Target, a universal stress protein from Planococcaceae: MYKKILVAVDGSENSKRAGKHAAHLAAISKDTEVTVVYVSDFDEDSQEKVHDGGQLEFELSRKKKMQSIREQLELNETFYKIEVMHGRPAPVIIEMANEGEFDLVVIGSRGLNPVSKILLGGVSQKVVNHSHCPVLVVK

Starting antibody Fv, numbered sequentially along each chain: VH: EVQLQQSGPELVKPGASVKVSCKASGYTFRVFRMYWVKQNHGESLEWIAYIEPYSGFTFYNQKFQGKATVTLDKSSSTAFMHLNSLTSEDSAVYYCARRSFNKFFWGQGTLVTVSA VL: QAVVTQESALTTSPGETVTLTCRSSTGAIRAGDLANWVQEKPDHLFSGLIGVTGNRNPGVPARFSGSLTGDKAVLTITGAQTEDEAIYFCALDYDDTLVFGGGTKLTVL

In silico complex, binder last:
């Protein structure tokens, strides 16, 4: 059914469940590929560079946050790739979704720092409002 | 169609600086990294740095820290690489290259010649 | 630091199938290493062939195919043509770095 799925992860429980759903949808067809996007916060105004020591810690934390979806995709033998981006999550995810020819975007309803009882976090709300393709929001 | 158009050849003296440009066209210059690559005299390729157009995030090969500085102008969809304190060892062809999803595009190259 | 190894030279004939390989010193090449292939023709004329594993760039002939086989990334030219005579580089993207092989000089006689 879907040929190209974009799933956004940030290590939150919602994003892990989003990854699981994306993996299940991709398992339906051998022709489906999954792009996993992880957006690391970056202050454009500071323009700070990454040093080697900070790079190692960053890589280890990133790998752990994506471990769940990578394991699921490999178990299902799904063709996938991981895109690590820097910037603000919502704008980056929206630009990827609209520049790519994705059939579906999958995202958790809230991120790492949920705000009280808001049903959709700021990132998921913006992605739903600005994505050109269908968005699956996973609670 | 994606195109990366680089600035023309540079002939400069030792100790000078040079700025190479790479203008992207054919799709939105927004998200994916622009790499800078050096082709050495022996034809080997070596990455220098990358810049992410949307955020301005940069990352450098340690070998080129202090030698190269990459910047970008979002309004013109143009990335720049500045090389300082040039020596004859900096004489090379310099490429910009960009991966966009499953595709990888290259500029035509910019010859930099450092000569007394 | 990773070392990417390719055959230094290969010779084939028009119409034949030739396979170029790319190996990493850090282990088996995986989908996430984003193996890509670039063709260099005379006067430093670079053209991207394969952007990720087996995904051809626009306009690249179907005779070029990429795959991951065993521990290696592989570029296969099915039915080589004289115009395919070039240097072929493979590159791996290790998240924040791009590591190139030494290039394979393909001769088509």
């Amino acid at each position: 059914m879907y040929k190209k799925i974009l799933v956004a992860v940030d290590g939150s429980e919602n994003s892990k469940r989003a990854g699981k759903h994306a993996a299940h949808l991709a398992a339906i067809s051998k022709d489906t590929e999954v792009t996993v996007v992880y957006v690391s916060d970056f202050d454009e105004d500071s323009q700070e560079k990454v040093h080697d020591g900070g790079q190692l810690e960053f890589e280890l934390s990133r790998k752990k946050k994506m471990q769940s979806i990578r394991e699921q995709l490999e178990l299902n033998e799904t063709f996938y790739k991981i895109e690590v981006m820097h910037g603000r999550p919502a704008p980056v995810i929206i630009e990827m979704a609209n520049e790519g020819e994705f059939d579906l975007v999958v995202i958790g309803s809230r991120g790492l720092n949920p705000v009280s009882k808001i049903l959709l976090g700021g990132v998921s709300q913006k992605v739903v409002n600005h994505s050109h393709c269908p968005v699956l929001v996973v609670k | 169609e994606v195109q990366l158009q680089q600035s023309g050849p540079e002939l400069v003296k030792p100790g000078a600086s040079v700025k190479v440009s790479c203008k992207a066209s054919g799709y939105t210059f927004r998200v994916f990294r622009m790499y800078w690559v050096k082709q050495n005299h022996g034809e080997s390729l070596e990455w220098i740095a990358y810049i992410e157009p949307y955020s301005g995030f940069t990352f450098y090969n340690q070998k080129f820290q202090g030698k190269a500085t990459v910047t970008l102008d979002k309004s013109s969809s143009t990335a720049f690489m500045h090389l300082n304190s040039l020596t004859s060892e900096d004489s090379a062809v310099y490429y910009c290259a960009r991966r966009s999803f499953n595709k990888f595009f290259w500029g035509q190259g910019t010859l930099v010649t450092v000569s007394a | 630091q990773a070392v990417v190894t390719q055959e230094s030279a290969l010779t084939t004939s028009p119409g034949e199938t030739v396979t170029l390989t790319c190996r990493s010193s850090t282990g088996a090449i995986r989908a996430g290493d984003l193996a890509n292939w670039v063709q260099e023709k005379p006067d430093h004329l670079f053209s991207g062939l394969i952007g990720v594993t087996g995904n051809r760039n626009p306009g690249v002939p179907a005779r070029f195919s990429g795959s991951l086989t065993g521990d290696k990334a592989v570029l296969t030219i099915t039915g080589a043509q004289t115009e395919d005579e070039a240097i072929y580089f493979c590159a791996l993207d290790y998240d924040d770095t791009l590591v190139f092989g030494g290039g394979t000089k393909l001769t088509v006689l």

All structures and substitution effects were predicted computationally, not measured.

## Mutant 1: VH F101L

VH F101, in CDR-H3, rested against target M96, G100 and F102. In predicted binding, F101L versus the starting sequence was roughly a tie, and it was not kept. Leucine retained target G100 and F102 and traded M96 for K81, suggesting that a smaller hydrophobic side chain could serve here.

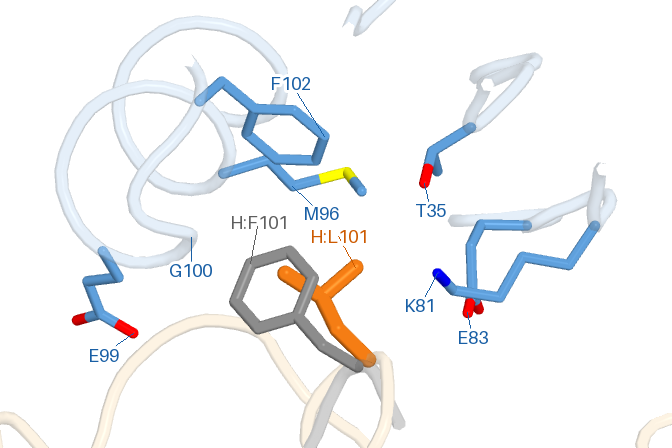
VH F101L, with the old side chain in gray, the new in orange, and target residues including K81, M96 and F102 in blue. Only one of the repeated predictions is pictured each time, with dashes for its possible hydrogen bonds; the discussion ignores those that don't recur across predictions.

## Mutant 2: VH S55A

VH S55, in CDR-H2, touched target F42 and hydrogen-bonded to the backbone of target H86. Owing to S55A, the modelled complex weakened sharply. The mutant could not be placed reliably, but alanine lacks a hydroxyl, so loss of that bond was the likely cause.

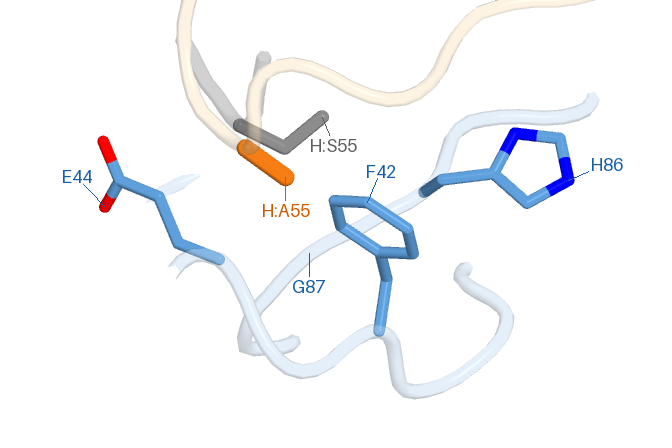
VH S55A laid onto the earlier pose, beside target F42 and H86.

## Mutant 3: VL A31Y

VL A31, in CDR-L1, only grazed target F79 and Y80. With A31Y in place, the binder was predicted to far outperform the starting design, and it became the parent sequence. Tyrosine lay against target E74, E77, T78, F79 and Y80, with a backbone hydrogen bond to E74. The large ring probably covered surface that alanine could not reach. Elsewhere, CDR-H1 gained contacts with target E99, while VH R99 lost its salt bridge to target E83.

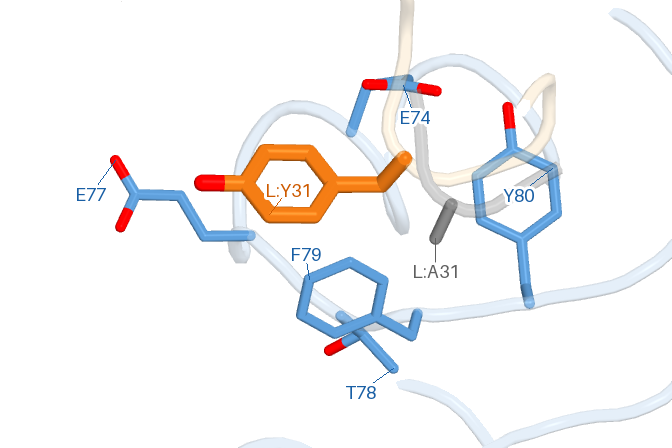
VL A31Y beside target E74, F79 and Y80, with the old binder laid onto the new pose.

## Mutant 4: VH E52S/S55T

In CDR-H2, VH E52 touched target M85 and hydrogen-bonded to the side chain and backbone of H86; VH S55 bonded to that backbone too. When E52S/S55T was introduced into the parent sequence, predicted binding declined steeply. No dependable pose emerged. Disrupted bonding around target H86 was plausible, though this pair could not apportion the blame.

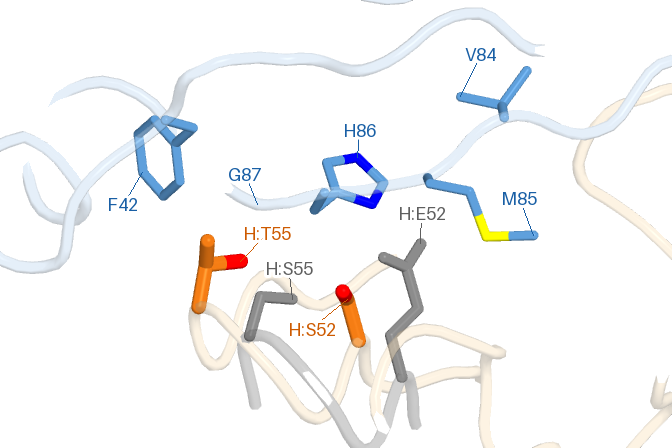
VH E52S/S55T near target F42, M85 and H86.

## Mutant 5: VH G56N/F101W

VH G56, in CDR-H2, made a backbone hydrogen bond to target Q47, and VH F101 now touched target T35 and F102. Predicted affinity went down with G56N/F101W. Asparagine scarcely reached target Q47, tryptophan met target M96, G100 and F102, and VL D95 lost a salt bridge to target K63. Either the loss of glycine's flexibility or the bulkier ring could have been responsible.

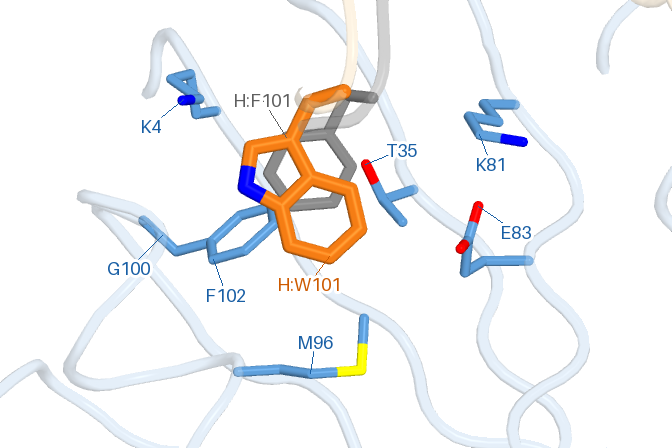
VH F101W among target T35, M96, G100 and F102.

## Mutant 6: VH Y54M

VH Y54, in CDR-H2, sat against target G87, P91 and V92. Y54M had essentially no effect on computed binding and was not carried forward. Methionine kept target P91 and V92 and exchanged G87 for E95, so nonpolar contact seemed to matter more than the ring itself.

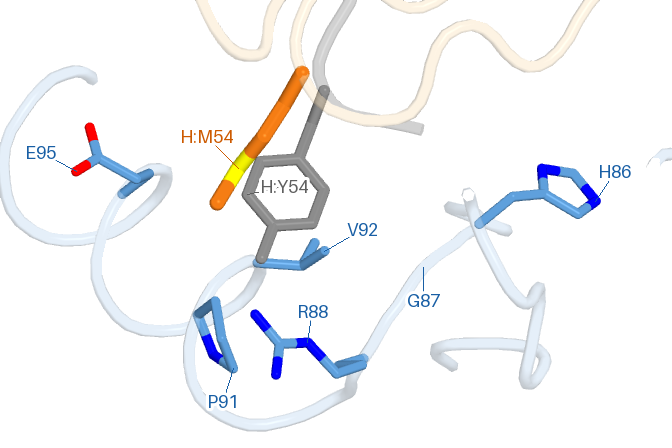
VH Y54M near target G87, P91, V92 and E95.

## Mutant 7: VH S55T

VH S55 contacted target F42 and H86 and bonded to the H86 backbone. Between S55T and the parent sequence, the predicted advantage went to the parent by a wide margin. Threonine touched both residues but lost the hydrogen bond, perhaps because its extra methyl group misaligned the hydroxyl. Like alanine, it pointed to that bond's importance, and it could by itself have accounted for mutant 4.

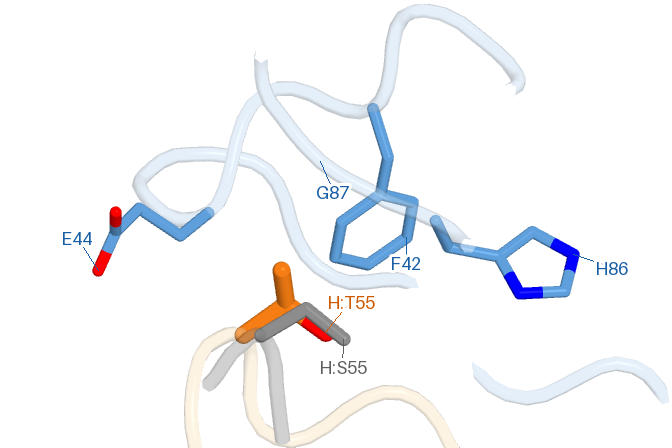
VH S55T beside target F42 and H86.

## Mutant 8: VH R30G/VL D96E

VH R30, in CDR-H1, formed a salt bridge with target E95 and touched E99. VL D96, in CDR-L3, paired with target K81 but lay near the like-charged E83. Owing to R30G/D96E, the modelled complex strengthened, and this mutant became the parent sequence.

Glycine only brushed target E95, which gained a backbone hydrogen bond from VH V31. Glutamate reached target L56 and formed a salt bridge with K63. The longer acid may have escaped repulsion, or glycine may have let CDR-H1 resettle; neither substitution was tested alone.

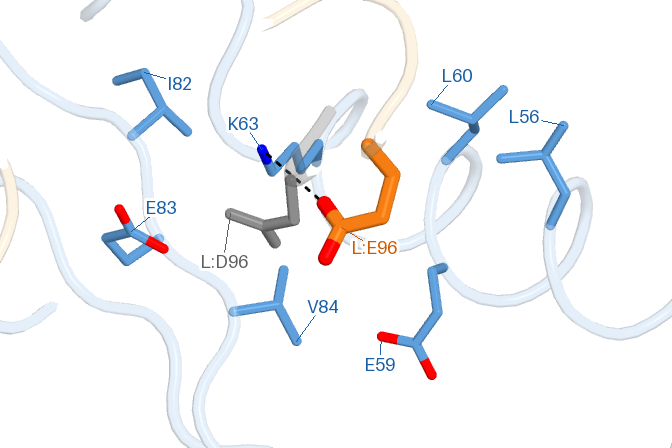
VL D96E with target L56, K63 and E83.

## Mutant 9: VH F101L/VL N55Y

VH F101 now contacted target T35, E83, M96 and F102, while VL N55, in CDR-L2, hydrogen-bonded to target E33. With F101L/N55Y in place, the binder underperformed the parent sequence in the prediction. Leucine retained only target F102, and tyrosine gave up the E33 bond to lean on target K4. Leucine's earlier neutrality cast suspicion on N55Y, but the surroundings of VH F101 had since changed, so either could have contributed.

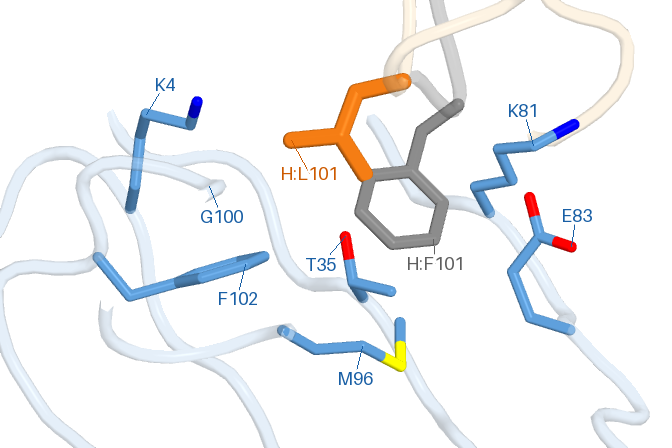
VH F101L among target T35, E83, M96 and F102.

## Mutant 10: VH K103R/VL D33G

VH K103, in CDR-H3, formed a salt bridge with target E101, and VL D33, in CDR-L1, made slight contact with target K81. When K103R/D33G entered the parent sequence, computed binding fell drastically. Arginine kept the salt bridge and glycine skimmed target Y80, so the local contacts did not explain the drop. VH F57, T58 and F59 lost contacts with target E59, Q55 and L56, possibly reflecting a broader shift in the pose.

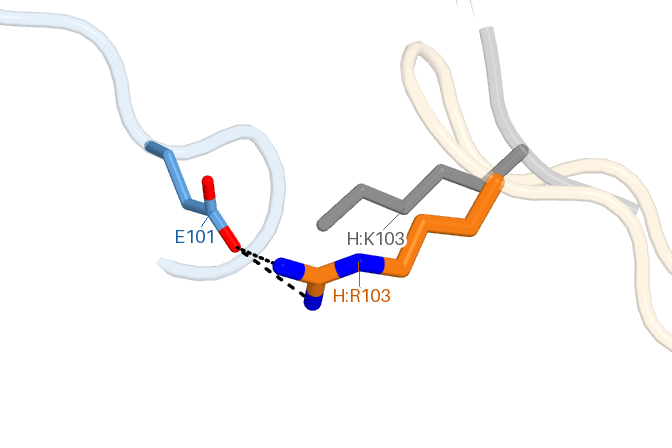
VH K103R and target E101, with the old binder laid onto the new pose.

## Mutant 11: VH F29P/Y54M

VH F29, in CDR-H1, had no stable target contact, while VH Y54 touched target G87, P91 and V92. Expected affinity dropped with F29P/Y54M. Proline met target E99 and methionine met target P91, V92 and E95, but VH V31 lost its backbone bond to E95. Proline may have distorted CDR-H1 by restricting the backbone and removing a ring that typically supports the loop.

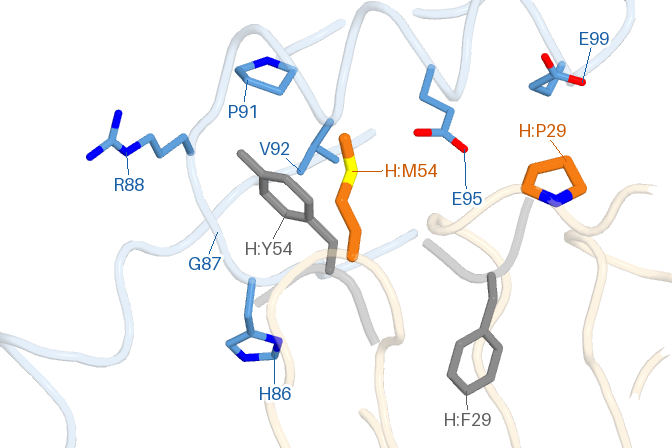
VH F29P/Y54M near target P91, V92, E95 and E99.

## Mutant 12: VH Y54M

VH Y54, still against target G87, P91 and V92, was next replaced alone in the current parent sequence. Y54M proved about neutral for predicted binding, and tyrosine stayed. Methionine again covered target P91, V92 and E95, apparently an adequate replacement. This implicated F29P in the preceding decline.

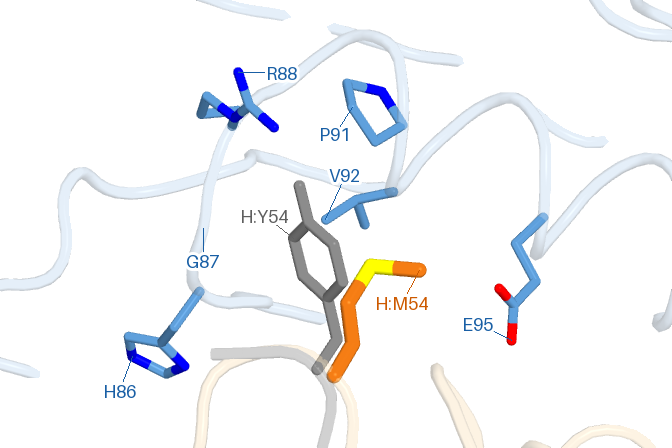
VH Y54M beside target P91, V92 and E95.

## Mutant 13: VL R30T/G54R

VL R30, in CDR-L1, touched target E74, and VL G54, in CDR-L2, had no consistent partner. Comparing R30T/G54R with the parent sequence, predicted binding favored the parent. Threonine hydrogen-bonded to target E74, while arginine formed a salt bridge with target E33, bonded to the K30 backbone and touched F79. However, VH V31, Y54 and F57 each lost an interaction, so the local gains may have come at the expense of the VH fit.

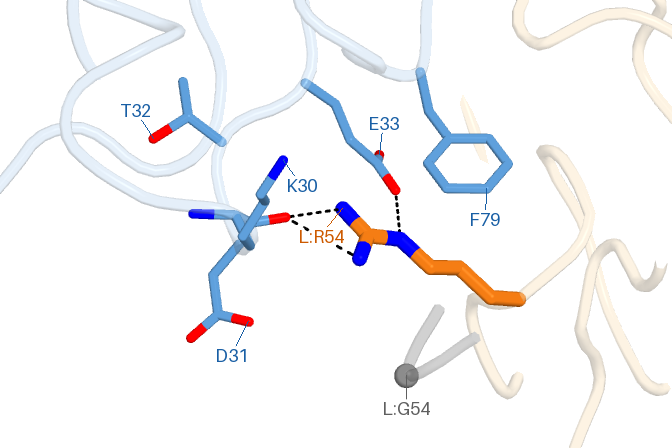
VL G54R near target K30, E33 and F79, with the old binder laid onto the new pose.

## Mutant 14: VL D95L/T97H

In CDR-L3, VL D95 lay against target L60, and VL T97 made no lasting contact. Owing to D95L/T97H, the predicted complex weakened. Leucine moved to target K63 and I82, histidine found no steady partner, and VH R33 lost its salt bridge to target E83. Removing an acid near target K63 may have hurt, but the substitutions were not separated.

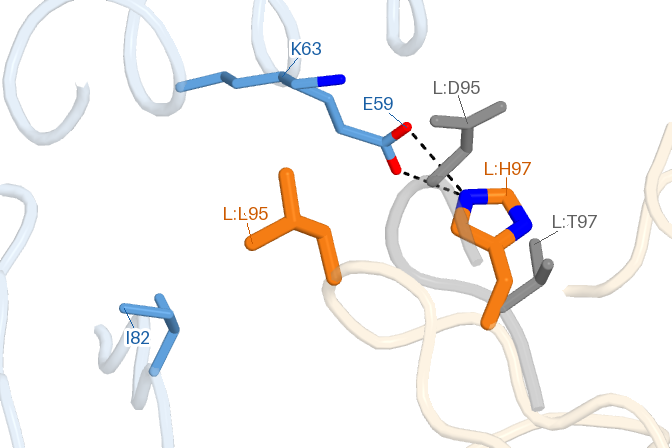
VL D95L/T97H near target K63 and I82, with the old binder laid onto the new pose.

## Final design and target preferences

The best design was mutant 8, carrying VH R30G and VL A31Y/D96E, and it was predicted to bind far better than the start.

Final sequence: VH: EVQLQQSGPELVKPGASVKVSCKASGYTFGVFRMYWVKQNHGESLEWIAYIEPYSGFTFYNQKFQGKATVTLDKSSSTAFMHLNSLTSEDSAVYYCARRSFNKFFWGQGTLVTVSA VL: QAVVTQESALTTSPGETVTLTCRSSTGAIRYGDLANWVQEKPDHLFSGLIGVTGNRNPGVPARFSGSLTGDKAVLTITGAQTEDEAIYFCALDYDETLVFGGGTKLTVL

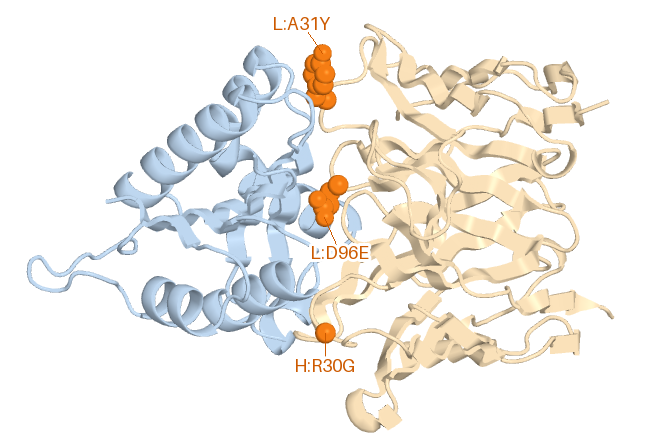
The final complex, with the target in pale blue, the binder in pale orange and the substituted side chains as orange spheres.

The predictions favored a large aromatic residue, tyrosine, at VL 31 against target E74 and E77–Y80, and serine at VH 55, bonding to the target H86 backbone alongside VH E52. They also favored glutamate at VL 96, near target K63, together with glycine at VH 30. Hydrophobic side chains suited VH 54, on target P91 and V92, and VH 101, on target F102. Methionine was tolerated at the former, and leucine at the latter in the starting design. Salt bridges from VH R33, VH K103 and VL D93 to target E83, E101 and K81, respectively, rounded out the modelled interface.

The clearest things to avoid were alanine or threonine at VH 55 and, probably, proline at VH 29. The predictions also disfavored several mutants that added local contacts while losing established ones in CDR-H1 and CDR-H2.